The target is the bacterial DNA repair protein RecO.

Target sequence: MTFKSEAFVLKTKAFKDADRFYYLFTPHEGMVTAVLKSAAKSGSKLAGHLPVFAKVRVMIGRGKIDHLAGVELVEDFPNLRNDLKNLALASSIAEIFLNDFSFGQKQAEFKLLNEVLFLLNNGTLESSAKLLLVRAFLWKFLALSGFSLPTFSISKTLLQLIREILKQPLVEVLNFSLSKELNKEWLQASQVYYQEVYDRPSQALKLFVYG

Starting minibinder sequence: MSKTILEQTRELVAAPDFEDKLEYWSDAADAIKRVYEGDDEGMPEDVKQGIRVFRLAEAIVRGR

Nothing here is measured in a lab: every structure and every outcome is a computed prediction.

Problem: The binder's Gly38 sits in a loop and just grazes RecO's Ala14. After Gly38Asp, how well is the design predicted to bind?

Solution: Probably about as well as before, so the starting design remains the running best. Aspartate also only grazes the target's Ala14, and its charge seems to find no partner.

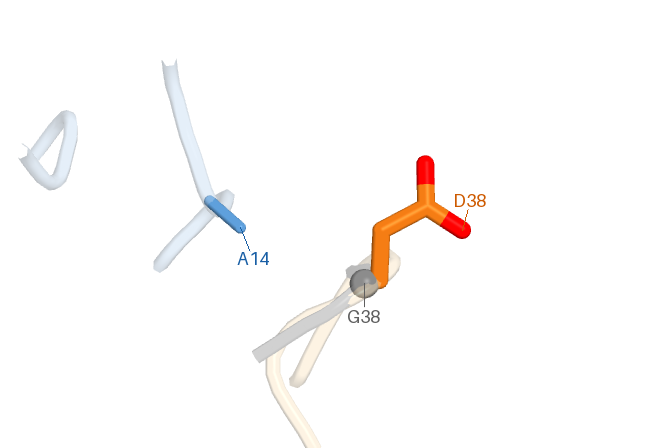
Gly38Asp beside RecO's Ala14, with the old residue in gray, the new one in orange and the target in blue. In every panel, a dashed line is a polar contact in that particular model; only those that persist from model to model count as bonds in the text.

Problem: Asp27, on the binder's second helix, lightly brushes RecO's Gln203, Lys206 and Leu207. Would the Asp27Leu variant hurt the binder's grip?

Solution: No, predicted binding holds steady, and the mutation is not kept. Leucine rests against the target's Gln203 and Lys206, but the added contact brings no clear benefit in this design.

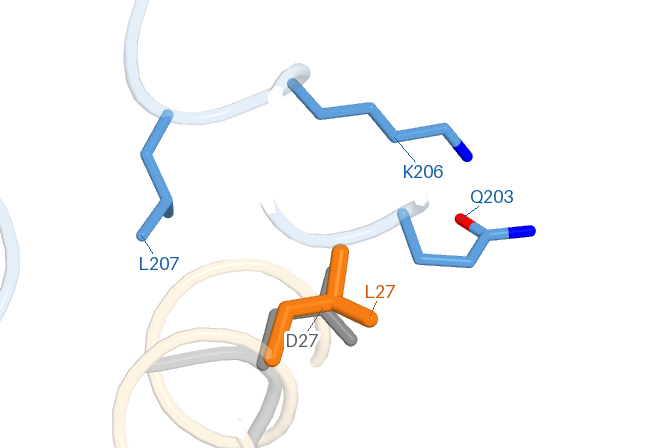
Asp27Leu with RecO's Gln203, Lys206 and Leu207.

Problem: The binder's Val35, in the second helix, touches RecO's Phe53 and Ser91 and shares a backbone hydrogen bond with its Thr12. Val47, in the binder's third helix, meets the target's Leu87. Should Val35Trp/Val47Asp go forward?

Solution: No; it is predicted to undermine binding severely. No reliable bound arrangement emerges, so there are no new contacts to inspect. Tryptophan may be too bulky, and aspartate may be ill suited to a leucine neighbour, but the two effects cannot be separated.

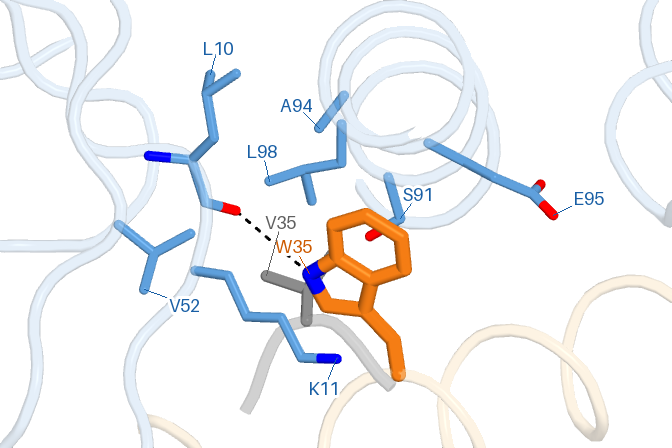
Val35Trp among RecO's Leu10, Val52, Ser91, Glu95 and Leu98.

Problem: Ile32, in the binder's second helix, lies against RecO's Leu87 and Ala88. Does Ile32Phe raise, lower or preserve binding?

Solution: It lowers predicted binding, so isoleucine stays. Phenylalanine keeps both contacts and also reaches the target's Leu84, so lost contact cannot explain the result. Perhaps a flat ring fits this hydrophobic patch less comfortably than a branched chain.

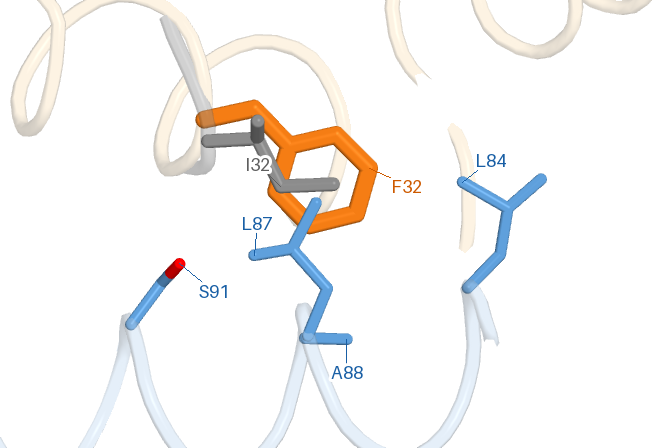
Ile32Phe with RecO's Leu84, Leu87, Ala88 and Ser91.

Problem: The binder's Val35 presents a purely nonpolar side chain to RecO's Phe53 and Ser91. After Val35Thr, how well is the design expected to bind?

Solution: Probably better, and this variant becomes the running best. Threonine keeps the backbone bond to the target's Thr12, touches its Val52 and Phe53, and forms a hydrogen bond with its Ser91. The binder's Ile32 also gains contact with RecO's Leu84. Threonine has nearly valine's shape, with a hydroxyl replacing one methyl, which likely suits a site that is partly greasy and partly polar.

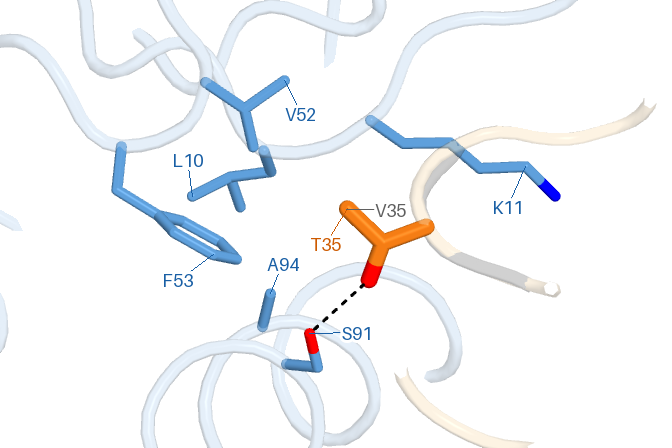
Val35Thr with RecO's Val52, Phe53 and Ser91.

Problem: Pro44, in a binder loop, leans on RecO's Arg81. Would the Pro44Phe variant hurt the binder's grip?

Solution: Yes, it greatly weakens predicted binding and is dropped. The binder shifts position, with phenylalanine against the target's Val9, Lys11, Thr12, Tyr22, Pro51 and Val52. Some new polar contacts form, but the binder's Thr35 loses its backbone bond to RecO's Thr12. Trading a rigid proline for a large ring may pull the loop out of register.

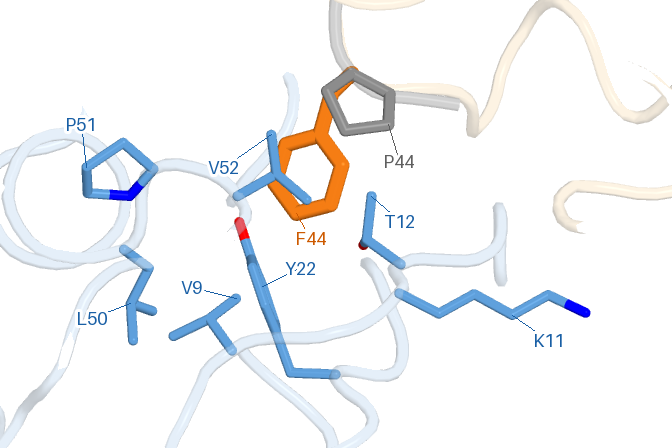
Pro44Phe near RecO's Val9, Lys11, Tyr22 and Val52, with the old binder laid onto the new pose.

Problem: In the binder's second helix, Trp25 covers RecO's Leu84 and Lys85, while Thr35 hydrogen-bonds to the target's Ser91. Should Trp25Glu/Thr35Val be adopted?

Solution: No; predicted binding falls sharply, and no trustworthy complex emerges. Restoring valine undoes the earlier gain, but the starting design docks with that valine in place. This suggests that replacing a broad hydrophobic ring with charged glutamate adds damage, although Trp25Glu is not tested alone.

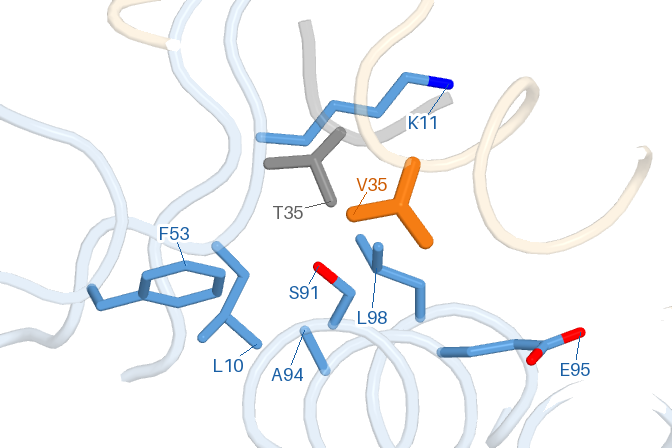
Thr35Val with RecO's Phe53, Ser91, Ala94 and Glu95.

Problem: The binder's loop residue Glu37 forms salt bridges with RecO's Lys11 and Lys13, and backbone hydrogen bonds with its Thr12 and Ala14. Does Glu37Pro raise, lower or preserve binding?

Solution: It lowers predicted binding a great deal, so glutamate stays. Proline retains only a contact with the target's Lys11. It has neither a negative charge nor a backbone amide hydrogen, which probably explains why the salt bridges and the pairing with this target strand vanish together.

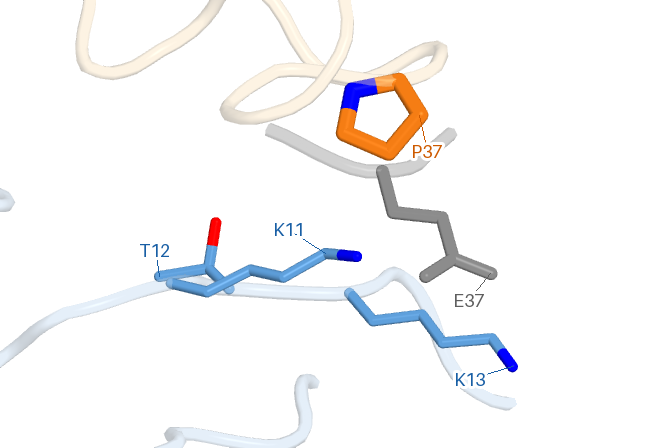
Glu37Pro beside RecO's Lys11, Thr12 and Lys13.

Problem: Ala31, in the binder's second helix, skims RecO's Ser91, Ser92, Glu95 and Leu207. The binder's loop residue Asp39 touches the target's Ala14, hydrogen-bonds to its Thr12 and forms a salt bridge with its Arg20. After Ala31Met/Asp39Tyr, how does predicted binding compare?

Solution: It is much weaker, and neither mutation is kept. Methionine presses against alanine's former neighbours and the target's Gln203 and Ala204. Tyrosine still touches RecO's Ala14 and Arg20, but both polar interactions disappear. That loss could be responsible, as could crowding by methionine.

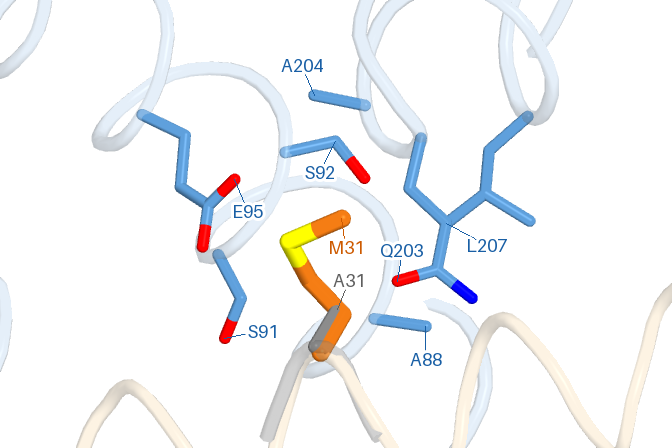
Ala31Met among RecO's Ser91, Ser92, Glu95, Gln203, Ala204 and Leu207.

Problem: Thr9, in the binder's first helix, has no lasting target contact, while Tyr24, in its second, lies against RecO's Leu207 and Tyr210. Would the Thr9Val/Tyr24Phe variant hurt the binder's grip?

Solution: No, it improves predicted binding, and both mutations join Val35Thr in the running best. Phenylalanine keeps tyrosine's contacts and adds the target's Lys85. The binder's Glu23 and Asp27 also settle against RecO's Tyr210 and Lys206, respectively, while the new valine makes no steady contact. A less polar ring may sit better here, but neither mutation can take sole credit.

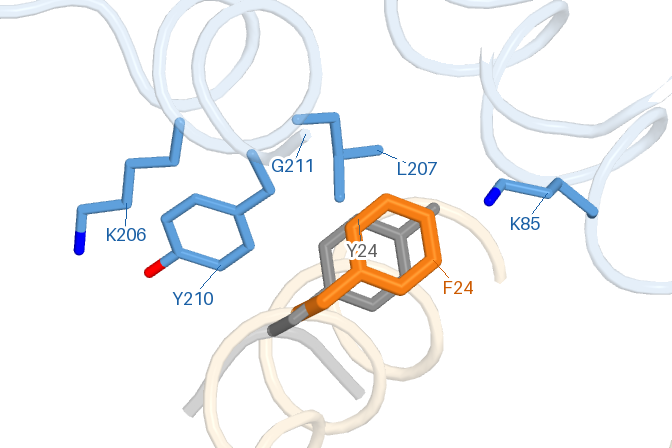
Tyr24Phe with RecO's Lys85, Lys206, Leu207 and Tyr210.

Problem: The binder's Glu23 now touches RecO's Tyr210, and its helix neighbour Phe24 meets the target's Lys85, Leu207 and Tyr210. Should Glu23Asp/Phe24Tyr go forward?

Solution: It is optional; predicted binding seems unaffected, and the running best stays as it is. The shorter aspartate hardly reaches the target's Tyr210, while tyrosine keeps the ring's partners. The hydroxyl appears tolerable in this particular combination.

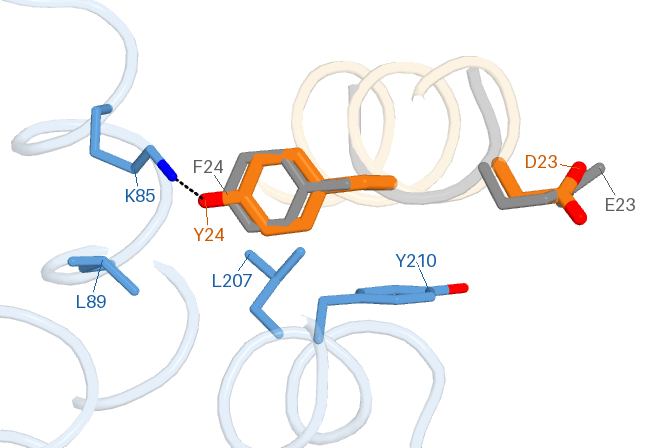
Glu23Asp/Phe24Tyr with RecO's Lys85, Leu89, Leu207 and Tyr210.

Problem: In the running best, the binder's Asp27 rests on RecO's Lys206 and hydrogen-bonds to its Tyr210. Does Asp27Leu raise, lower or preserve binding here?

Solution: It raises predicted binding and enters the running best. Leucine gives up the hydrogen bond but lies against the target's Gln203, Lys206 and Leu207. The binder's Ile5, in the first helix, also gains contact with RecO's Asn82, Asp83 and Leu84. The same mutation is neutral in the starting design, where it does not engage the target's Leu207, so the intervening mutations may position it for better hydrophobic contact.

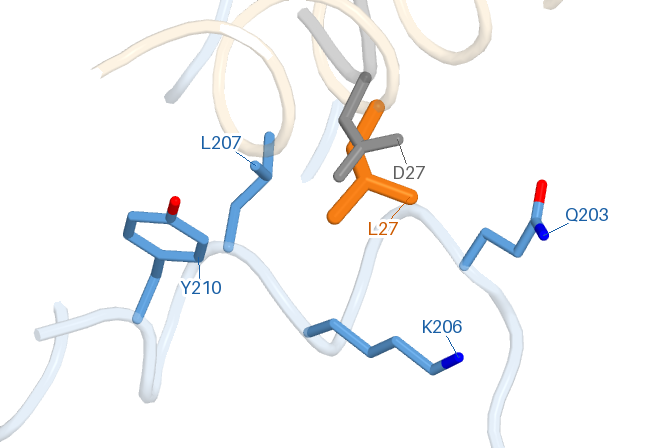
Asp27Leu with RecO's Gln203, Lys206, Leu207 and Tyr210.

Problem: The binder's loop residue Tyr36 sits against RecO's Val52. After Tyr36Met, how well is the design predicted to bind?

Solution: Probably less well, so tyrosine stays. Methionine only brushes the target's Thr12, Val52 and Leu87. Next door, the binder's Thr35 loses RecO's Val52, and its hydrogen bond moves to the backbone of the target's Ser91. The ring may brace this corner better than a flexible chain can.

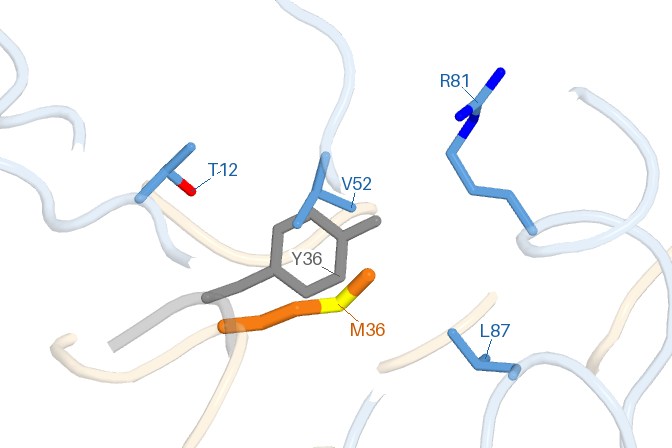
Tyr36Met with RecO's Thr12, Val52, Arg81 and Leu87.

Problem: Ala28, in the binder's second helix, makes faint contact with RecO's Ala88 and Leu207. Would the Ala28Phe variant hurt the binder's grip?

Solution: Yes, it weakens predicted binding and is set aside. The ring engages the target's Ala88, Leu89 and Leu207, but the binder's Trp25 and Arg34 lose their packing against RecO's Ala88 and Glu95, respectively. A small residue here probably lets the rest of the helix sit close.

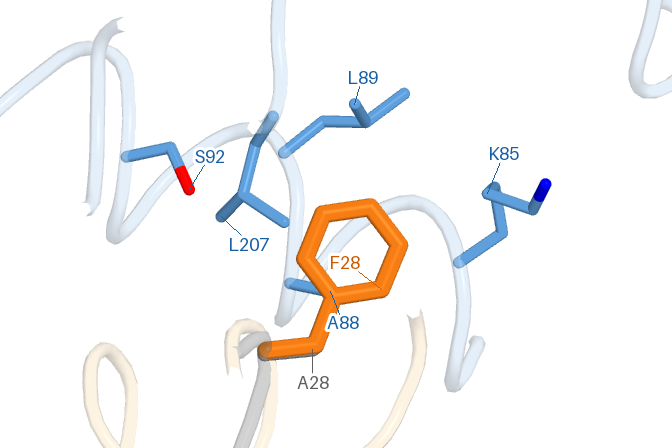
Ala28Phe with RecO's Ala88, Leu89 and Leu207.

Problem: The binder's Trp25 now spans RecO's Leu84, Lys85 and Ala88. Should Trp25Phe be adopted?

Solution: No; predicted binding drops steeply. Phenylalanine makes no lasting target contact, and the binder's Ile5 loses RecO's Asn82, Asp83 and Leu84, although other contacts form nearby. The smaller ring apparently cannot reach across the same surface, which also fits the poor showing of the variant with glutamate here.

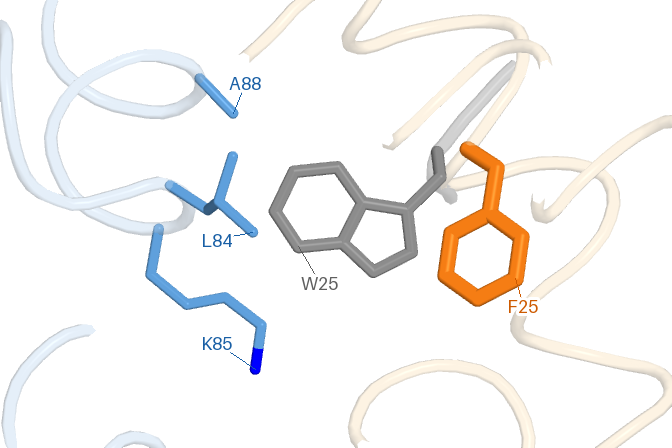
Trp25Phe with RecO's Leu84, Lys85 and Ala88.

Problem: The binder's Glu37 pairs with RecO's Lys11 and Lys13 through its side chain, and with the target's Thr12 and Ala14 through its backbone. Does Glu37Lys raise, lower or preserve binding?

Solution: It greatly lowers predicted binding and is not kept. The backbone bonds survive, but the salt bridges are gone, and a positive charge sits near the target's Lys13. The binder's Ile5 also loses contacts. Together with the proline variant, this suggests that backbone pairing is insufficient without the negative charge.

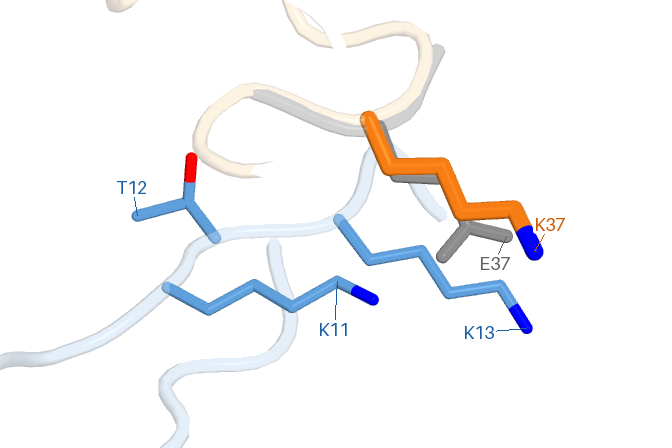
Glu37Lys beside RecO's Lys11, Thr12 and Lys13.

Problem: The binder's Leu27 lies against RecO's Gln203, Lys206 and Leu207, and the binder's loop residue Glu41 touches the target's Ala40. After Leu27Ala/Glu41Asp, how well is the design expected to bind?

Solution: Probably far less well, so the running best stands. Alanine keeps only the target's Lys206, aspartate scarcely reaches its Arg20 and Ala40, and the binder's Ile5 again loses contacts. Lost hydrophobic coverage at position 27 is a plausible cause, but both side chains shorten at once.

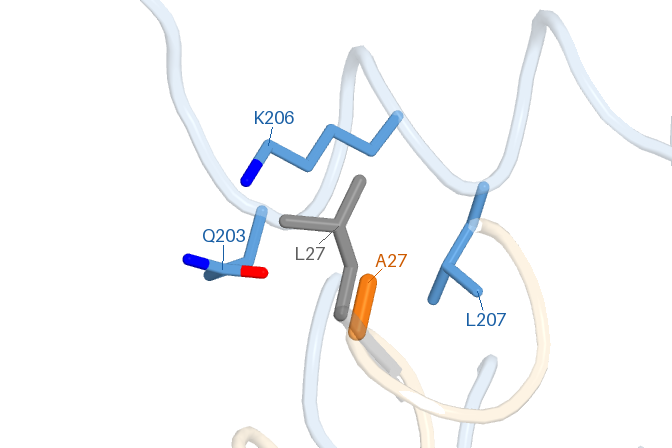
Leu27Ala with RecO's Gln203, Lys206 and Leu207.

Problem: The binder's Phe24 still meets RecO's Lys85, Leu207 and Tyr210. Would Phe24Tyr on its own hurt the binder's grip?

Solution: Yes, it weakens predicted binding sharply, so phenylalanine stays. Tyrosine has the same partners, so its own contacts do not explain the drop, though the binder's Ile5 loses RecO's Asn82, Asp83 and Leu84. Since tyrosine is tolerated alongside the binder's Asp23 and Asp27, its cost seems to depend on its neighbours.

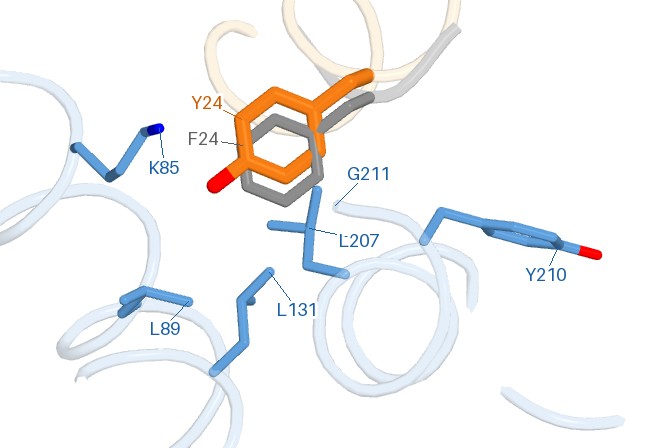
Phe24Tyr with RecO's Lys85, Leu89, Leu131, Leu207 and Tyr210.

The best design overall carries Thr9Val/Tyr24Phe/Asp27Leu/Val35Thr. It is predicted to bind far better than the starting design, with a confidently modelled interface.

Final sequence: MSKTILEQVRELVAAPDFEDKLEFWSLAADAIKRTYEGDDEGMPEDVKQGIRVFRLAEAIVRGR

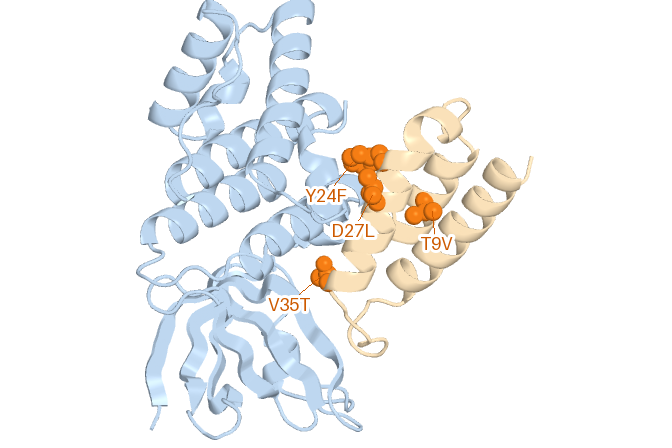
The whole final complex, with RecO in pale blue, the binder in pale orange and the side chains that differ from the start as orange spheres.

What, then, does RecO want from a binder? The predictions favor a second helix with a closely fitted hydrophobic face. The binder's Phe24 and Leu27 gather around the target's Leu207, while the binder's large Trp25 and branched Ile32 cover the target helix from Leu84 to Ala88. Binder position 28 does better small, and position 35 favors threonine, whose hydroxyl reaches RecO's Ser91. In the final model, the binder's Ile5, Gln8 and Val9 add contacts around the target's Leu84.

In the binder's loop, the predictions favor an aromatic Tyr36 and an acidic Glu37 that can pair with both the backbone and the lysines of the target strand. Keeping the binder's Asp39 opposite RecO's Arg20 also looks prudent, though it is never changed alone.

The predictions argue against phenylalanine at binder positions 28, 32 and 44, a smaller ring at 25, proline or lysine at 37, and tyrosine at 24 once Leu27 is present. Added contact does not by itself improve a design, and a mutation that is neutral in one setting can matter once its neighbours change.